Interviewer: The target is an HPt domain-containing protein from Sphingobacteriaceae.

Target sequence: MISTSLDSLNKKKHFNTDRMFRYLGQDIETAKEILNMVLIELEVSLKTFEDYIFTNNLNGIKSTAHKLIGTSSSVGLIELSNIARKFESEPEFDPILINIYFSKIKKEVNFVVQLINNFLRYPSFS

Starting minibinder: MTFRELRRELLKVLFRLMFKADDIDTFDRLYRAIIEAANAPDSEESYKEMEELKKEMEEEEKKQ

Predicted structure:
Amino acid sequence: MISTSLDSLNKKKHFNTDRMFRYLGQDIETAKEILNMVLIELEVSLKTFEDYIFTNNLNGIKSTAHKLIGTSSSVGLIELSNIARKFESEPEFDPILINIYFSKIKKEVNFVVQLINNFLRYPSFS
Amino acid sequence: MTFRELRRELLKVLFRLMFKADDIDTFDRLYRAIIEAANAPDSEESYKEMEELKKEMEEEEKKQ
Repeated sequence: MISTSLDSLNKKKHFNTDRMFRYLGQDIETAKEILNMVLIELEVSLKTFEDYIFTNNLNGIKSTAHKLIGTSSSVGLIELSNIARKFESEPEFDPILINIYFSKIKKEVNFVVQLINNFLRYPSFS
Repeated sequence: MTFRELRRELLKVLFRLMFKADDIDTFDRLYRAIIEAANAPDSEESYKEMEELKKEMEEEEKKQ
């Protein structure tokens, strides 16, 4: 089991709420509004990736990764942003690499969705 | 309205518009506006700029 202090560092790597606290202060209702929009956008992004991968639309994959970088960065989804940056910067979009990166994105999205939903249920400013 | 309240309201409308953006250039401009507002100093100049931008973005939102 990872120690409590290592668990804290790992959570901030995935969902770092410090940035939102700086510009929203203690406005939990506004934070919930923004995060609910992000949840919808993350779901849309996964479906959009699937559609572009199925149709071999490489420009669409790159565009979707670019948007995901912005979405994730804006609310402190640091690891997701890093995966999306690596995906966007890949010079070769062969099918094996595409599936590897999409699998990583799906796993991280599913994880941060759980973290965001937990924050929406039990908001904590610290 | 305080600086923090103005920034909060501006950020909300910027996020709504950014997620609705159809093209990458519009998305990027809105993303940069979010970052700029988030990091803006508490100054009279920033307040005035954000106030004008908020008005423009609310008018843009009405068109959708």

Designer: Every structure and every verdict on binding here comes from computation, not experiment.

Interviewer: What does R7L do in the binder's first helix?

Designer: It brings a large predicted loss, so the starting sequence remains the working design. R7 only grazes the target's Y23, yet with leucine the model cannot place the binder reliably. That faint contact doesn't explain the drop.

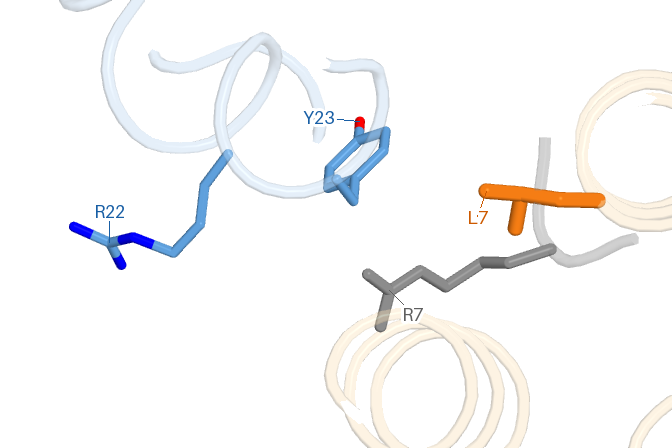
R7L beside target R22 and Y23, with the old side chain gray, the new one orange and target residues blue. Dashes in these pictures mark polar contacts in a single prediction; the text counts only contacts that most of the models share.

Interviewer: And F15H, in the same helix?

Designer: The variant is far less likely to bind, by the model, and is dropped. F15 rests against the target's I34, M37 and S74, while histidine leaves no dependable pose. A polar ring probably suits this largely greasy patch poorly.

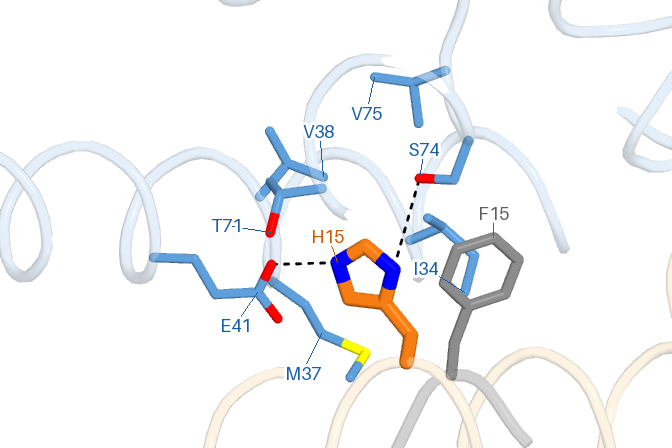
F15H with target I34, M37, V38, E41, T71, S74 and V75.

Interviewer: What about I34F in the binder's second helix?

Designer: The modelled interaction gets stronger, and this becomes the working design. The isoleucine has no lasting contact, but phenylalanine reaches the target's L24 and its own I34, plausibly extending the hydrophobic interface. Binder R7 and R8 also gain hydrogen bonds, to the target's G25 backbone and T30 respectively, though binder F15 and F19 give up some packing.

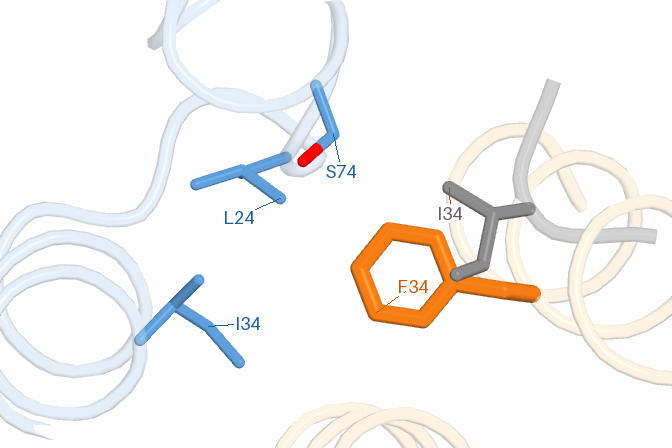
Binder I34F with target L24, I34 and S74.

Interviewer: How do R8T and F34W fare together?

Designer: Predicted binding is about the same, and neither is kept. Threonine retains the hydrogen bond to target T30 but loses arginine's salt bridge with D27 and contact with E29. Tryptophan keeps target L24 and trades I34 for Y23 and S74. Both may be tolerated, or one may offset the other.

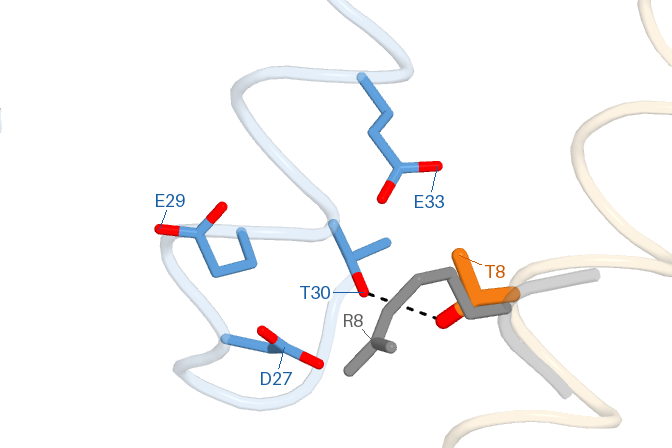
R8T with target D27, E29, T30 and E33.

Interviewer: What happens with A38G in the second helix?

Designer: This variant is expected to be a much stronger binder and takes over as the working design. Alanine brushes the target's Y23, L24 and G25, and glycine is just as lightly engaged with R22, Y23 and G25. However, binder L11 now meets target L24. Glycine usually costs helix stability, so I infer that removing the methyl group pays by letting the surfaces settle closer.

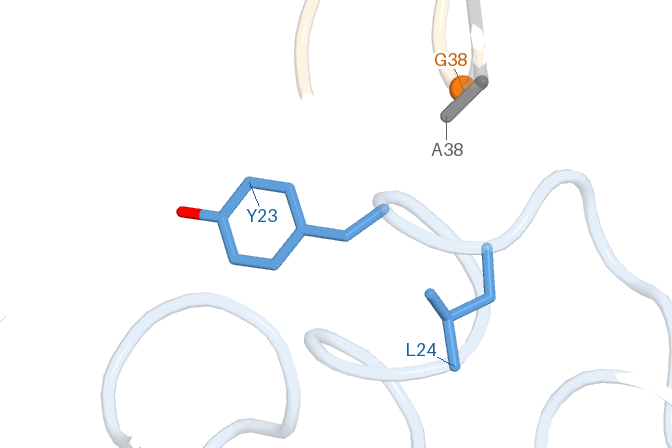
A38G with target Y23 and L24.

Interviewer: And R16L with Y31P?

Designer: The pair scores far below the working design in the model and is discarded. In the first helix, leucine retains little of R16's contact with target M37. In the second, proline nearly loses Y31's contact with target G70, and binder I24 leaves target S63 and H66. Proline may distort that helix, but the two effects can't be separated.

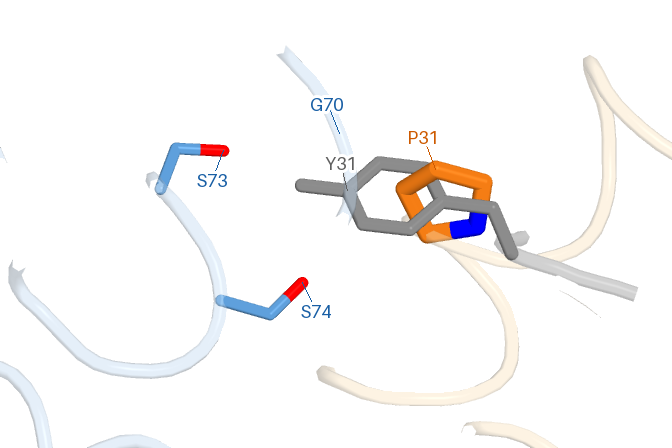
Y31P with target G70, S73 and S74.

Interviewer: What does G38L do?

Designer: The modelled interaction gets much weaker, so glycine stays. Leucine makes fuller contact with target Y23 and L24, but binder R7 loses its hydrogen bond to target G25, L11 loses target L24, and F15 loses target I34. With glycine ahead of both alanine and leucine, bulk here seems to prop the interface open.

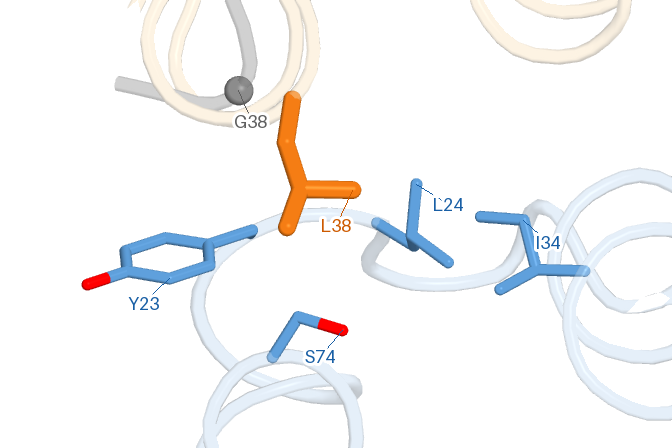
G38L with target Y23, L24, I34 and S74.

Interviewer: How about R8D?

Designer: That is a steep predicted loss, and it isn't kept. Arginine pairs with target D27, lies against E29 and hydrogen-bonds to T30, whereas aspartate yields no trustworthy complex. Since neutral threonine is tolerated alongside F34W, repulsion from this acidic patch is a likelier cause than the missing salt bridge alone.

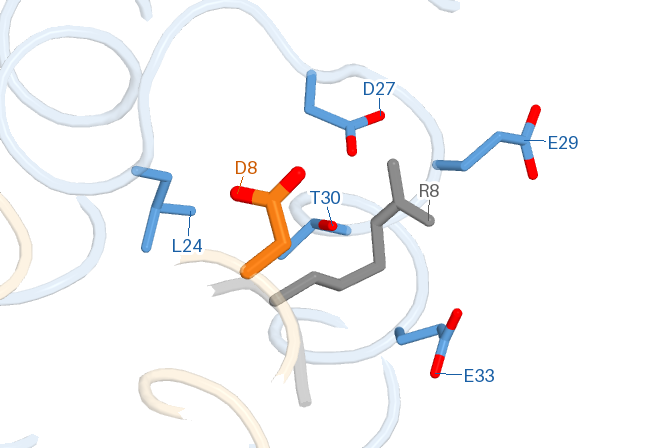
R8D with target L24, D27, E29, T30 and E33.

Interviewer: And I24F, near the start of the second helix?

Designer: It is expected to be a weaker binder, so isoleucine remains. Both side chains touch target S63 and H66, and phenylalanine adds K62. Binder D28, however, stops packing against H66, which suggests that the ring disturbs a neighbour's fit.

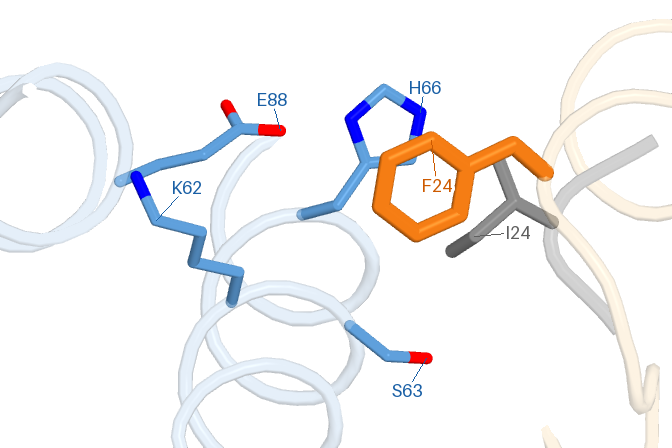
I24F with target K62, S63, H66 and E88.

Interviewer: What comes of R7M plus Y31N?

Designer: By the model, the variant is much less likely to bind, and the working design stands. Methionine loses R7's hydrogen bond to the target's G25 backbone and merely skims Y23. Asparagine exchanges tyrosine's packing against target G70 for a hydrogen bond to S74. Either could be responsible, though the result echoes R7L, another nonpolar replacement there.

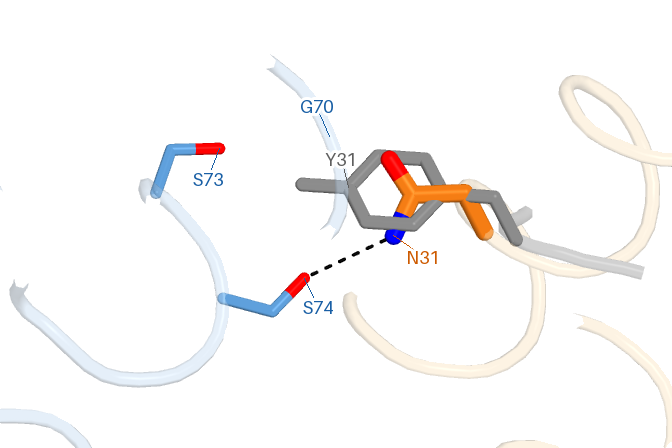
Y31N with target G70, S73 and S74.

Interviewer: And F15M together with K62A?

Designer: They give a predicted gain, and both enter the working design. Methionine keeps phenylalanine's contacts with target I34, M37 and V38, but not T71. Binder F19 regains target M37 and V38 while losing V44. A flexible, nonpolar chain may share this patch more comfortably. Binder position 62, in the third helix, has no steady contact either way, but neither replacement can take sole credit.

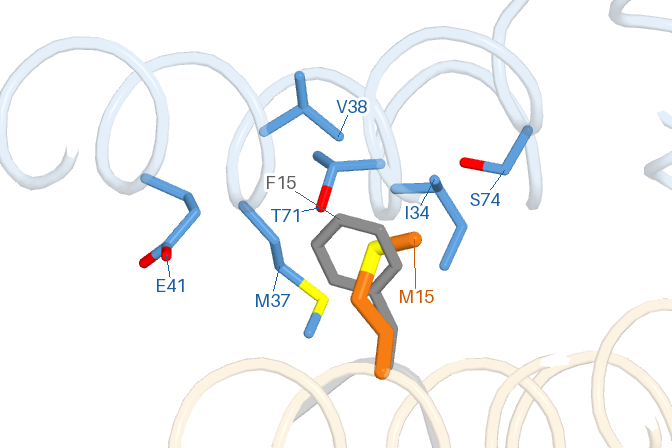
F15M with target I34, M37, V38, E41, T71 and S74.

Interviewer: What about R16K?

Designer: The modelled interaction hardly changes, and arginine is retained. Lysine lies against target M37 just as arginine does, presumably because both have a long hydrocarbon stem.

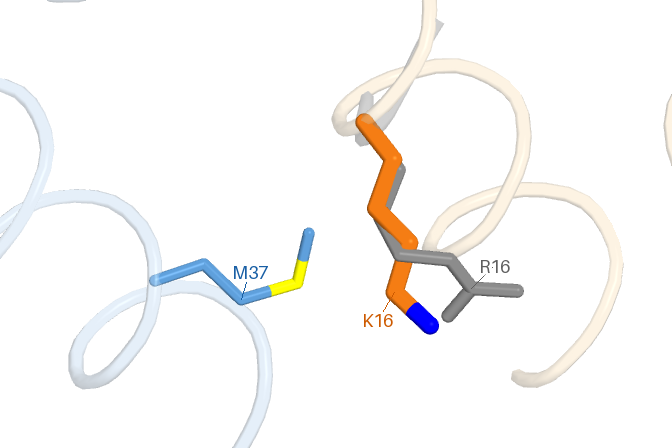
R16K with target M37.

Interviewer: How does A21W with F27D turn out?

Designer: The modelled interaction weakens sharply, and both are rejected. Binder position 21, in a loop, hydrogen-bonds to target K67 through its backbone with either side chain. In the second helix, F27 covers target K67 and G70, while aspartate offers a salt bridge to K67 instead. That may be poor compensation for the ring, although tryptophan could also contribute.

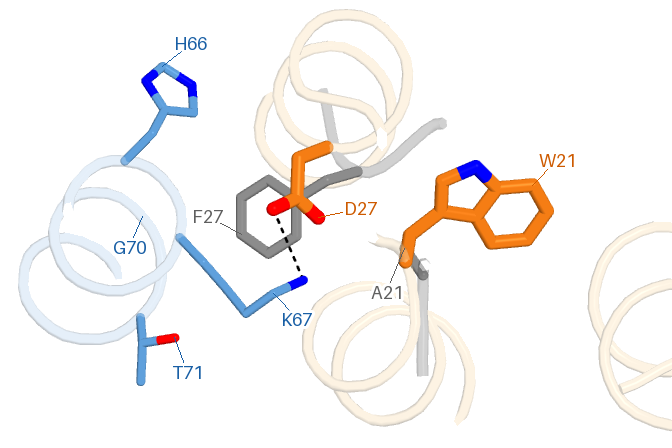
F27D and A21W with target H66, K67, G70 and T71.

Interviewer: And I35K in the second helix?

Designer: Predicted binding stays about level, so the working design is unchanged. Isoleucine touches target Y23, and lysine finds no stable partner. That contact appears dispensable.

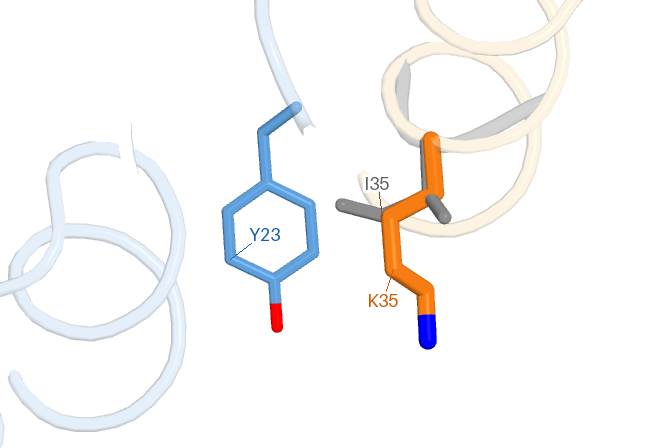
I35K with target Y23.

Interviewer: What do Y31H and E36A do?

Designer: There is no clear predicted gain or loss, and neither is adopted. Histidine preserves tyrosine's packing against target G70 and adds hydrogen bonds to the G70 backbone and S74. Those may do little more than replace bonds to water. Binder position 36 has no persistent target contact before or after.

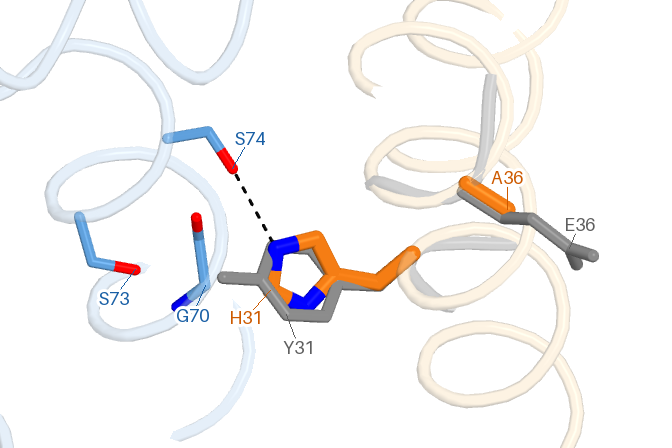
Y31H and E36A with target G70, S73 and S74.

Interviewer: And Y31H paired with R4K?

Designer: In the model it scores about even with the working design, which stays. Histidine makes the same contacts, while lysine in the first helix loosens R4's contact with target D27. Both histidine variants hold up, unlike those with proline or asparagine, hinting that a flat ring suits the exposed backbone at target G70.

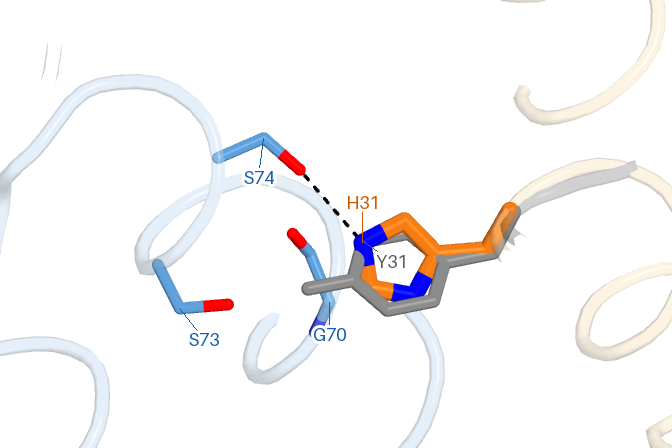
Y31H with target G70, S73 and S74.

Interviewer: What about L11Y with I24L?

Designer: This is expected to be a far weaker binder and is set aside. Tyrosine keeps L11's contact with target L24 and adds Y23, while leucine at binder position 24 keeps target H66 and adds S63. Meanwhile, binder K12 loses target M37, and M15 loses V38. Tyrosine may push the first helix out of place, but the pairing leaves that uncertain.

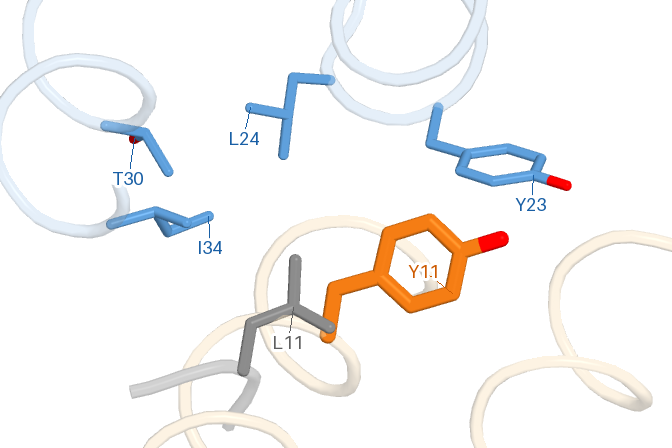
L11Y with target Y23, L24, T30 and I34.

Interviewer: And N39R in the second helix?

Designer: The modelled interaction is essentially unchanged, so asparagine stays. Either side chain only just reaches target R22, probably too distantly for the added positive charge to matter.

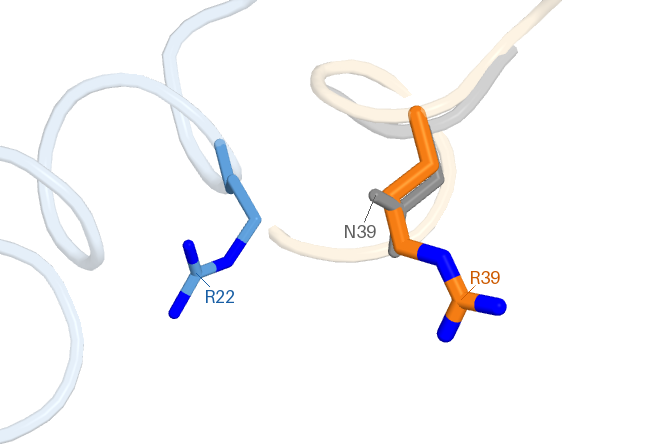
N39R with target R22.

Interviewer: Which design comes out best overall?

Designer: The one carrying I34F, A38G, F15M and K62A. It is expected to be a much stronger binder than the start, and its modelled interface is confident.

Final sequence: MTFRELRRELLKVLMRLMFKADDIDTFDRLYRAFIEAGNAPDSEESYKEMEELKKEMEEEEAKQ

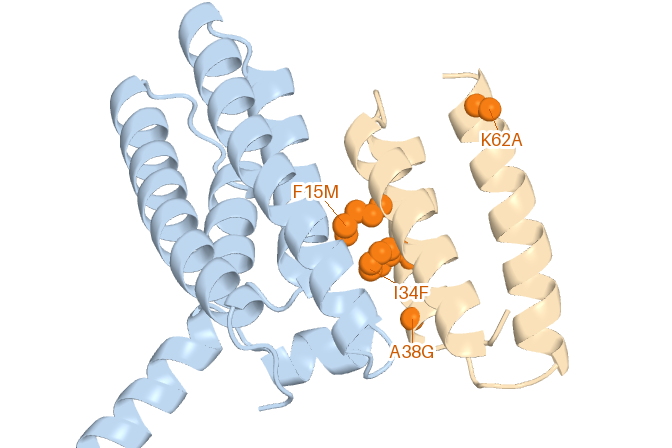
The final complex, with the target pale blue, the binder pale orange and side chains that differ from the start as orange spheres.

Interviewer: So what does this target want from a binder?

Designer: The predictions favor nonpolar side chains over the target's L24, I34, M37 and V38, supplied by binder L11, M15, F19 and F34. Position 15 does well with methionine or phenylalanine, and position 34 with a large aromatic. Position 38, facing the target around Y23, does best with no side chain at all.

Around that core, they favor keeping R7, and R8 against the target's acidic patch at D27 and E29. Along target H66, K67 and G70, they favor binder I24, D28 and F27, with tyrosine or histidine at 31, though the evidence for 27 and 31 comes from paired replacements.

They disfavor leucine at binder position 7, negative charge at 8, histidine at 15, phenylalanine at 24 and bulk at 38. Tyrosine at 11, aspartate at 27 and proline at 31 are suspect too. Here, a larger side chain tends to bring a predicted gain when it fills unused space, and a loss when it displaces its neighbours' contacts.